# Substitutions in an antibody Fv against a *Eubacterium* thioredoxin family protein

A tyrosine flanked by two glutamates on one helix distinguished this site on a thioredoxin family protein from *Eubacterium*. The binder was an antibody Fv, with heavy (HC) and light (LC) variable domains. Every structure and binding outcome here was predicted, and none was measured.

Target: MIKIIDCYTPWCVACKNTDVIMESIKDIYEKKVEIQKIDMDKHPEIAEKLGVRSVPAVFFIKNGEVQEAVYGVKLLEQYYEILEKLLVEENV

Starting Fv: VH: EVQLVESGGVVVQPGGSLRLSCAASGFSFSKSKMSWVRQAPGKGLEWVSLIKKDGGDTYYADSVKGRFTISRDNSKNSLYLQMSSLRAEDTALYYCASSKKFYSRGKVELEDVWGKGTTVTVSS VL: DIQMTQSPSSLSASVGDRVTITCQASQVINFFLNWYQQKPGKAPKLLIYDASRLQTGVPSRFSGSGSGTDFTFTISSLQPEDIATYYCQQTLDTPYTFGPGTKVDIK

The two are predicted to dock like this:
């Protein structure tokens, strides 16, 4: 199972794009992923720990370790490529 | 066999009401978001409404907000569109559509299903 | 609402020609874009989803590209059975608006 940390703020216009991507990923991958949205205004300690300076920022965690990070508005294909890579490694 | 079958399209007077139905078979209806899309005679496609799989979230085009209500009954594999305050510009062929992306065989795939449509004519 | 435009509105080409249709969104939609084919009297058929991914069972002569606001749909070698109207649709934000369509005919 891959854990995804979706860092956002309520005022982030660009985070709408990421929200649509995350909803799609939740529907596509179902039990294979877990998505946790983190409001960085409410959780500055998590932002500091992950080194987040701007939103949107998305972290992919496998076995308790950050495997990949995606910053800003990125292509849905980049998210597919990351997850297909991480899920193939899990099956091996 | 994957299939969507619309029904309920008739001729109705302006200001009237009508309920469209869409029966699904051959796929997991309860796990799919469902849409209504319409096409006026000789015109392009117009997205009308969408309902998410749990039935809690519904969305509408501005042209139909407040007049149309989308709903679903997952136990009957059925989608509905309740239309009221019908206008001449609502005259169209109404399609029921289903879309679901899923992860299978190491990649993302999409199941896309359309019915044949049911015709609504709003005329005096 | 996100407005979608398509160009051209219609075209005629010979069998074997490369056909290109463009679609433009009024705001950034990343790659949340589908392409549909609709033959007369038939329901739309999905050809391309997420801007560039080919739907299962769709011939490889169909392709899509682009991101952001500008998108291109290509038929590499037009066939007689490709006579249809082609629509783009953005899927970022409701209403999931369609483009106005491009009618493709054979000369």
């Amino acid at each position: 199972m891959i854990k995804i940390i979706d860092c956002y703020t309520p005022w982030c216009v660009a985070c709408k794009n990421t929200d649509v991507i995350m909803e799609s990923i939740k529907d596509i991958y179902e039990k294979k992923v877990e998505i946790q949205k983190i409001d960085m205004d409410k959780h500055p300690e998590i932002a500091e720990k992950l080194g987040v300076r701007s939103v949107p920022a998305v972290f992919f965690i496998k076995n308790g370790e950050v495997q990949e990070a995606v910053y800003g508005v990125k292509l849905l294909e980049q998210y597919y490529e990351i997850l297909e890579k991480l899920l193939v490694e899990e099956n091996v | 066999e994957v299939q969507l079958v619309e029904s309920g399209g008739v001729v109705v007077q302006p200001g009237g009401s009508l309920r469209l139905s869409c029966a699904a078979s051959g796929f997991s209806f309860s796990k799919s978001k469902m849409s209504w899309v319409r096409q006026a005679p000789g015109k392009g496609l117009e997205w009308v409404s969408l309902i998410k799989k749990d039935g809690g979230d519904t969305y509408y085009a501005d042209s139909v907000k407040g007049r149309f209500t989308i709903s679903r009954d997952n136990s009957k594999n059925s989608l509905y569109l309740q239309m009221s305050s019908l206008r001449a510009e609502d005259t169209a062929l109404y399609y029921c559509a289903s879309s679901k992306k899923f992860y299978s065989r190491g990649k993302v795939e999409l199941e896309d299903v359309w019915g044949k449509g049911t015709t609504v004519t709003v005329s005096s | 609402d996100i407005q979608m435009t398509q160009s051209p509105s219609s075209l005629s080409a010979s069998v074997g020609d490369r056909v290109t249709i463009t679609c433009q969104a009024s705001q950034v939609i990343n790659f949340f874009l589908n392409w549909y084919q609709q033959k007369p009297g038939k329901a739309p058929k999905l050809l391309i989803y997420d801007a560039s991914r080919l739907q299962t069972g769709v011939p490889s002569r169909f392709s899509g590209s682009g991101s952001g606001t500008d998108f291109t749909f290509t038929i590499s070698s037009l066939q007689p059975e490709d006579i249809a109207t082609y629509y783009c649709q953005q899927t970022l934000d409701t209403p999931y608006t369609f483009g106005p369509g491009t009618k493709v005919d054979i000369k």

Numbering runs sequentially along each chain, and residues without an HC or LC label belong to the target. Initially, HC CDR3 lay against Ile28, Tyr29 and Tyr80, while HC lysines paired with Glu23, Asp27 and Glu30. The LC covered Lys16 to Ile21 and Lys74 to Tyr80. Each design was built from, and compared with, the best so far, called the working design.

## LC Phe31Arg and Phe32Leu

LC Phe31Arg with Phe32Leu, both in CDR1, gave a better predicted binder and became the working design. The rings had rested on Leu75 and Leu76, and on Val20 and Ile21, respectively. LC Arg31 instead lay against Glu77, a plausible partner for its positive charge, which LC Leu32 only grazed. HC Lys101 gained a hydrogen bond to Tyr80, while LC Asp93 lost its salt bridge to Lys16. Neither substitution could be credited alone.

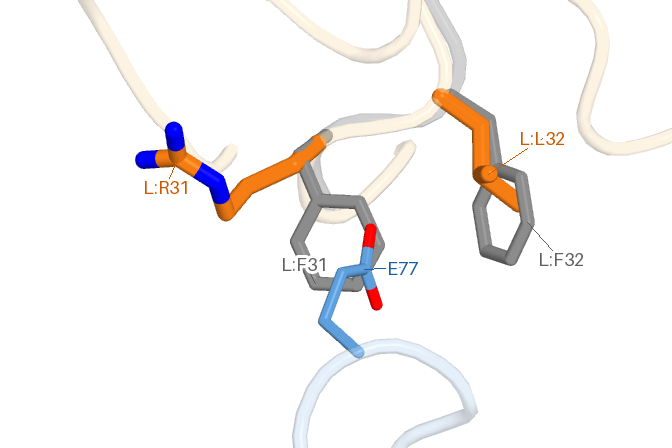
LC Phe31Arg and Phe32Leu near Glu77, with the old binder laid onto the new pose (old side chains gray, new orange, target residues blue). These views use one predicted model apiece and draw its polar contacts as dashes; only those that persist from model to model count as bonds in the text.

## HC Phe102Leu

HC Phe102Leu, in CDR3, made a much poorer predicted binder. The phenylalanine had only brushed Ile28, yet the variant could not be placed confidently. So slight a contact did not explain the loss.

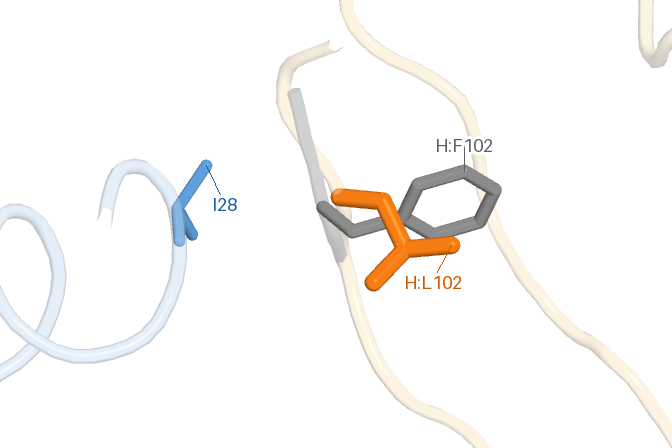
HC Phe102Leu near Ile28, laid onto the earlier pose.

## HC Lys101Val and Tyr103Asp

Combining HC Lys101Val and Tyr103Asp produced a far poorer predicted binder, without a reliable pose. HC Lys101 had covered Ile28 and hydrogen-bonded to Tyr80. HC Tyr103 had made a backbone-to-backbone hydrogen bond with Ile28 and lain against Tyr29, Lys32 and Leu87. Losing the lysine's donor group, or putting a carboxylate on that largely nonpolar patch, could each have been responsible.

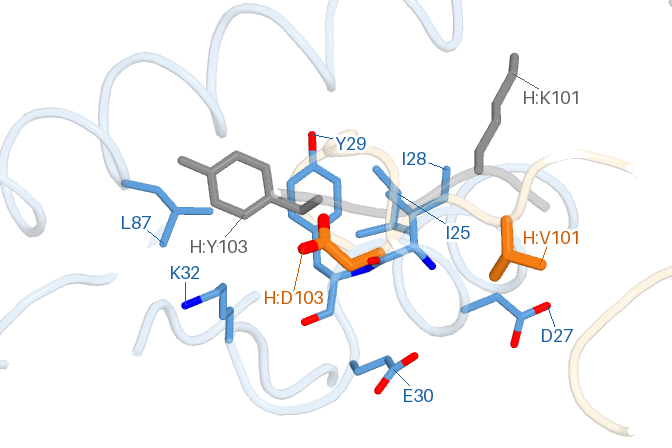
HC Lys101Val and Tyr103Asp near Ile28, Tyr29, Lys32 and Leu87, laid onto the earlier pose.

## HC Phe102Met and Lys107Arg

With HC Phe102Met and Lys107Arg, predicted binding was essentially unchanged, and the pair was not kept. Before and after, these CDR3 positions only skimmed Ile28 and Glu84, respectively, although HC Tyr103 added contact with Glu84.

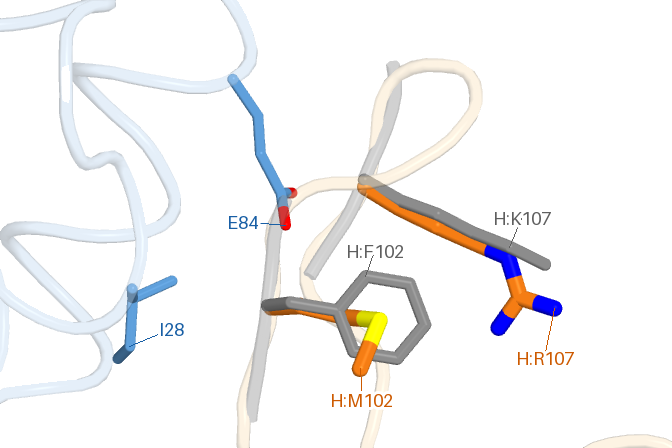
HC Phe102Met and Lys107Arg beside Ile28 and Glu84.

## HC Tyr103Val and LC Arg31Ile

A better predicted binder came from HC Tyr103Val with LC Arg31Ile, and both were carried forward. HC Val103 touched Ile28, Tyr29 and Lys32 but gave up the backbone hydrogen bond and Leu87. LC Ile31 added Leu75 and Leu76 to the arginine's contact with Glu77, a natural fit for a nonpolar side chain. LC Asn30 gained hydrogen bonds to the backbone of Lys74 and Leu76, and framework LC Ser67 reached Leu75.

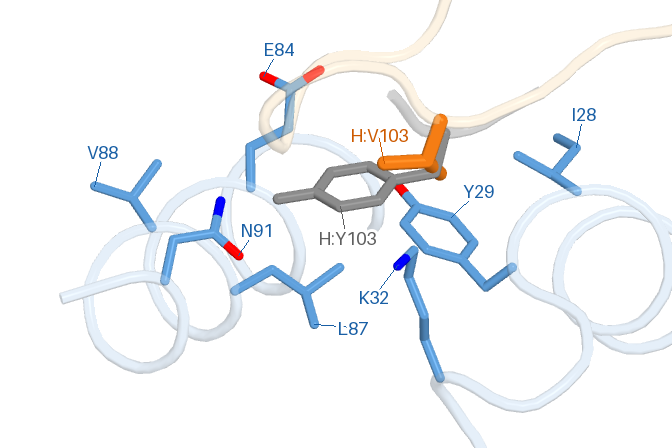
HC Tyr103Val among Ile28, Tyr29, Lys32 and Leu87.

## HC Val103Met and LC Ile31Asn

HC Val103Met plus LC Ile31Asn yielded a poorer predicted binder. The pose shifted, with HC Met103 trading Lys32 for Tyr80 and the polar LC Asn31 retaining only Leu75. LC Asn30 lost its hold on Lys74 and Leu75, and HC Lys100 its bridge to Glu30. New salt bridges from HC Lys31 to Glu30 and HC Lys33 to Glu23 apparently did not compensate.

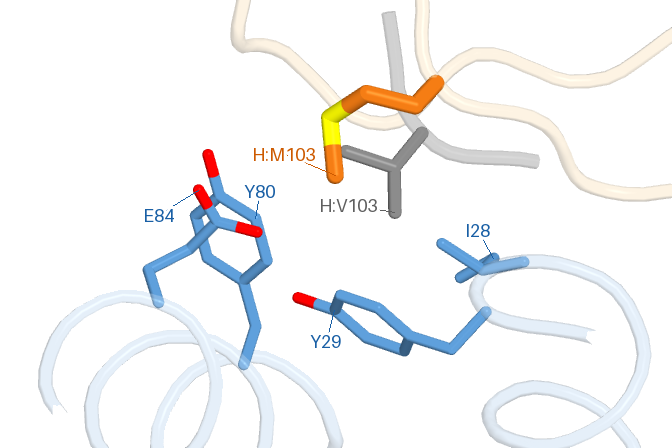
HC Val103Met near Ile28, Tyr29 and Tyr80, with the old binder laid onto the new pose.

## LC Arg53Tyr

The CDR2 substitution LC Arg53Tyr left a much poorer predicted binder with no dependable pose. The arginine had lain on Tyr80 while forming salt bridges with Glu77 and Glu84. A neutral ring could not pair with either carboxylate, which probably accounted for the loss.

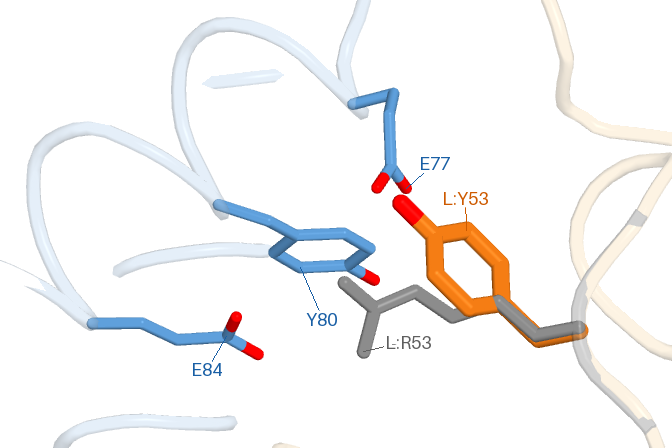
LC Arg53Tyr near Glu77, Tyr80 and Glu84, laid onto the earlier pose.

## HC Val103Trp and Val108Tyr

The design carrying HC Val103Trp and Val108Tyr was a far poorer predicted binder, and its placement was uncertain. Both valines had rested on Ile28 and Tyr29, with HC Val108 also touching Tyr80 and making a backbone hydrogen bond to Glu84. Two large rings may have crowded this shared surface.

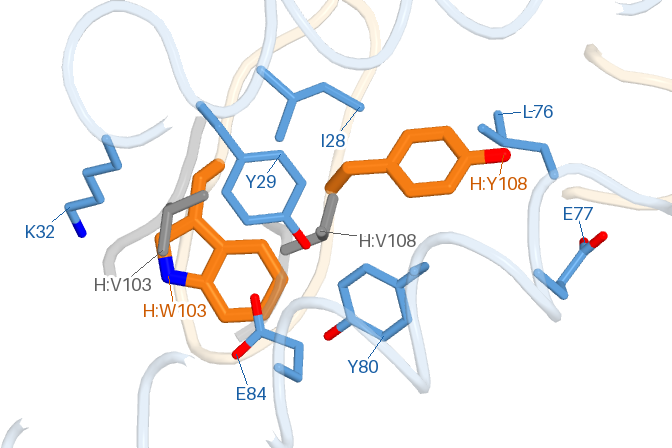
HC Val103Trp and Val108Tyr near Ile28, Tyr29, Tyr80 and Glu84.

## HC Phe102Tyr

HC Phe102Tyr gave a comparable predicted binder and was not retained. Like phenylalanine and methionine, tyrosine scarcely met Ile28. The leucine result therefore may have reflected loop conformation rather than direct contact.

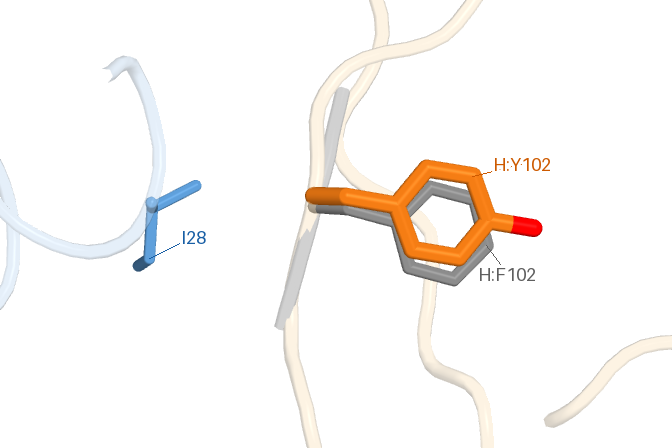
HC Phe102Tyr beside Ile28.

## LC Asn30Asp and Ile31Lys

Together, LC Asn30Asp and Ile31Lys made a much poorer predicted binder. LC Asp30 still touched Leu75 but lost the hydrogen bonds to Asn17 and the Lys74 and Leu76 backbone, plausibly because a carboxylate cannot donate them as an amide can. LC Lys31 kept only Glu77. LC Ser67 also left Leu75, and LC Leu92 left Val20.

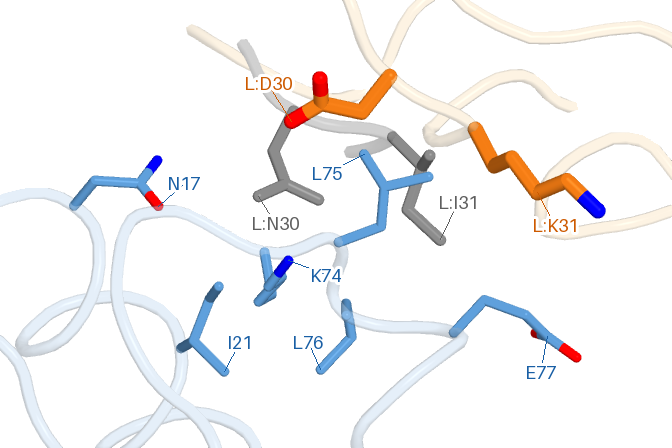
LC Asn30Asp and Ile31Lys near Asn17, Lys74, Leu75, Leu76 and Glu77.

## HC Lys107Arg

Alone, HC Lys107Arg left predicted binding about level, so the working design stood. Either cation remained at the fringe of Glu84. The hydrogen bond from LC Asn30 to Asn17 disappeared without evident cost.

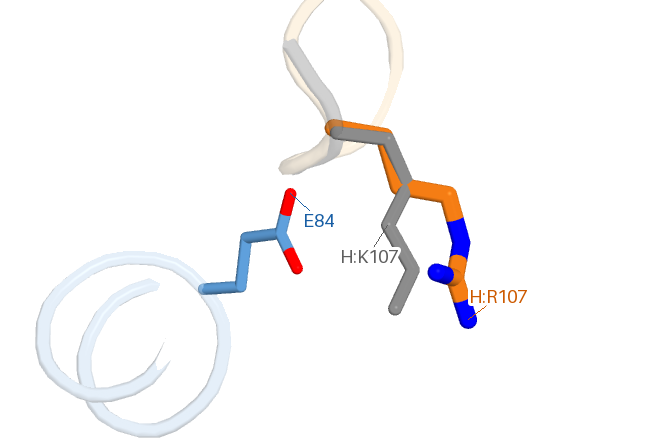
HC Lys107Arg beside Glu84.

## LC Asp50Leu

A far poorer predicted binder resulted from LC Asp50Leu in CDR2, with no trustworthy pose. The aspartate had hydrogen-bonded to Tyr80. Leucine's side chain cannot do so, suggesting that this tyrosine needed a polar partner here.

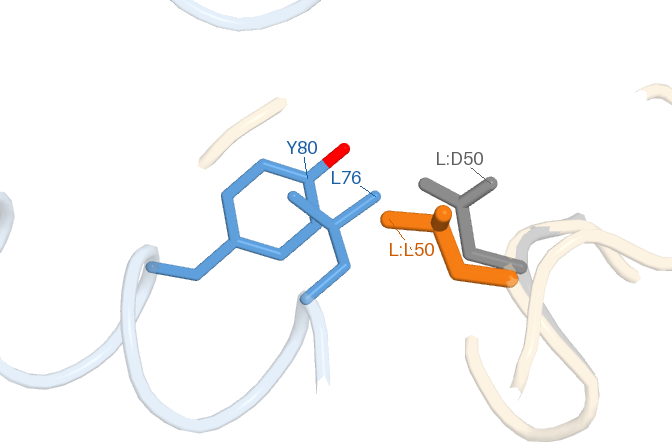
LC Asp50Leu near Leu76 and Tyr80, laid onto the earlier pose.

## HC Val103Tyr

The reversion HC Val103Tyr was a better predicted binder and became the working design. Tyrosine recovered the backbone hydrogen bond with Ile28 and reached Leu87, beyond the valine's span, while keeping Tyr29 and Lys32. The earlier gain from HC Tyr103Val with LC Arg31Ile could thus be traced to the isoleucine.

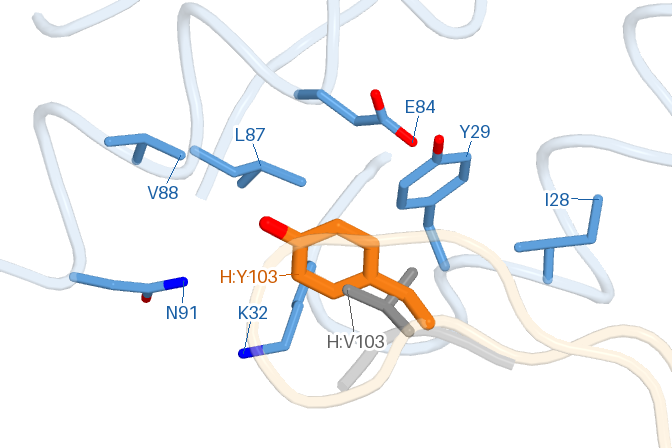
HC Val103Tyr among Ile28, Tyr29, Lys32 and Leu87.

## HC Gly106Lys and LC Leu92Phe

HC Gly106Lys with LC Leu92Phe, one in each CDR3, produced a better predicted binder, and both were kept. The glycine had hardly met Glu84, whereas the long lysine lay against Val88. LC Phe92 covered Asn17 as well as Val20. LC Leu32 reached Leu76 and LC Asp93 regained Lys16, although HC Val108 lost its hydrogen bond to Glu84. Wider coverage at either end of the site may have helped.

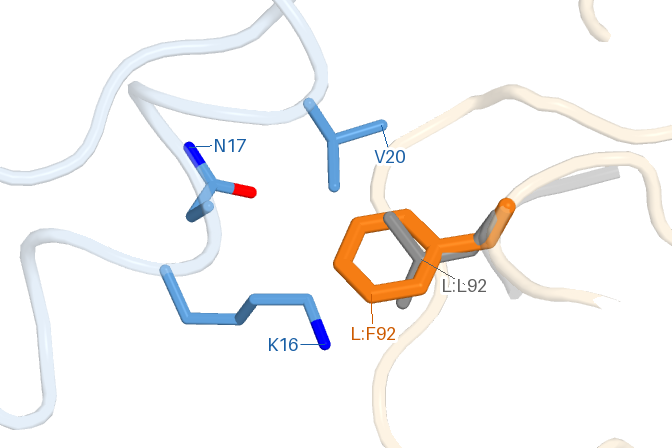
LC Leu92Phe near Lys16, Asn17 and Val20.

## HC Tyr103Asp and LC Leu32Tyr

Pairing HC Tyr103Asp with LC Leu32Tyr gave a much poorer predicted binder, so the working design was unchanged. In a shifted pose, HC Asp103 abandoned the tyrosine's contacts and hydrogen-bonded to Tyr80, close to the like-charged Glu84. LC Tyr32 left Leu76 for Asn17 and Val20. HC Lys101 lost its bond to Tyr80, and LC Asn30 lost Lys74 and Leu75. New salt bridges to Asp27 and Glu30 seemingly could not offset these losses.

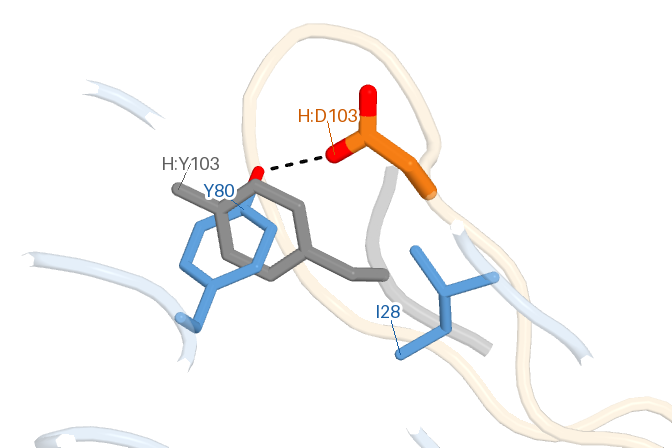
HC Tyr103Asp near Ile28 and Tyr80, with the old binder laid onto the new pose.

## The final design

The best design carried HC Gly106Lys and LC Phe31Ile, Phe32Leu and Leu92Phe. It was a far better predicted binder than the start, with a confidently modelled interface.

Final Fv: VH: EVQLVESGGVVVQPGGSLRLSCAASGFSFSKSKMSWVRQAPGKGLEWVSLIKKDGGDTYYADSVKGRFTISRDNSKNSLYLQMSSLRAEDTALYYCASSKKFYSRKKVELEDVWGKGTTVTVSS VL: DIQMTQSPSSLSASVGDRVTITCQASQVINILLNWYQQKPGKAPKLLIYDASRLQTGVPSRFSGSGSGTDFTFTISSLQPEDIATYYCQQTFDTPYTFGPGTKVDIK

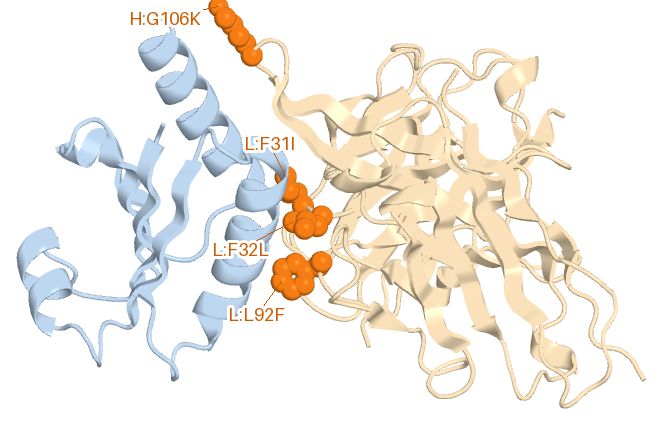
The final complex, with the target pale blue, the binder pale orange and side chains that differ from the start as orange spheres.

## What the target wants from a binder

The predictions favored polar partners around Tyr80: an acceptor at LC Asp50 and a cation at LC Arg53, which also paired with Glu77. Uncharged replacements at either position were costly on their own. HC Lys101 supplied a further hydrogen bond to Tyr80.

The patch around Ile28, Tyr29 and Leu87 favored tyrosine at HC 103, accompanied by the compact HC Val108. Leu75 and Leu76 favored nonpolar isoleucine at LC 31, beside the amide of LC Asn30, which bonded to the target backbone. LC Leu32, LC Phe92 and HC Lys106 accompanied gains but were never tested singly. Salt bridges to Lys16, Glu23 and Glu30 completed the interface.

The predictions disfavored leucine at HC 102, although tyrosine there and arginine at HC 107 made little difference. They also argued against aspartate at HC 103 or LC 30, and large rings at both HC 103 and HC 108, though all of these were tested only in pairs.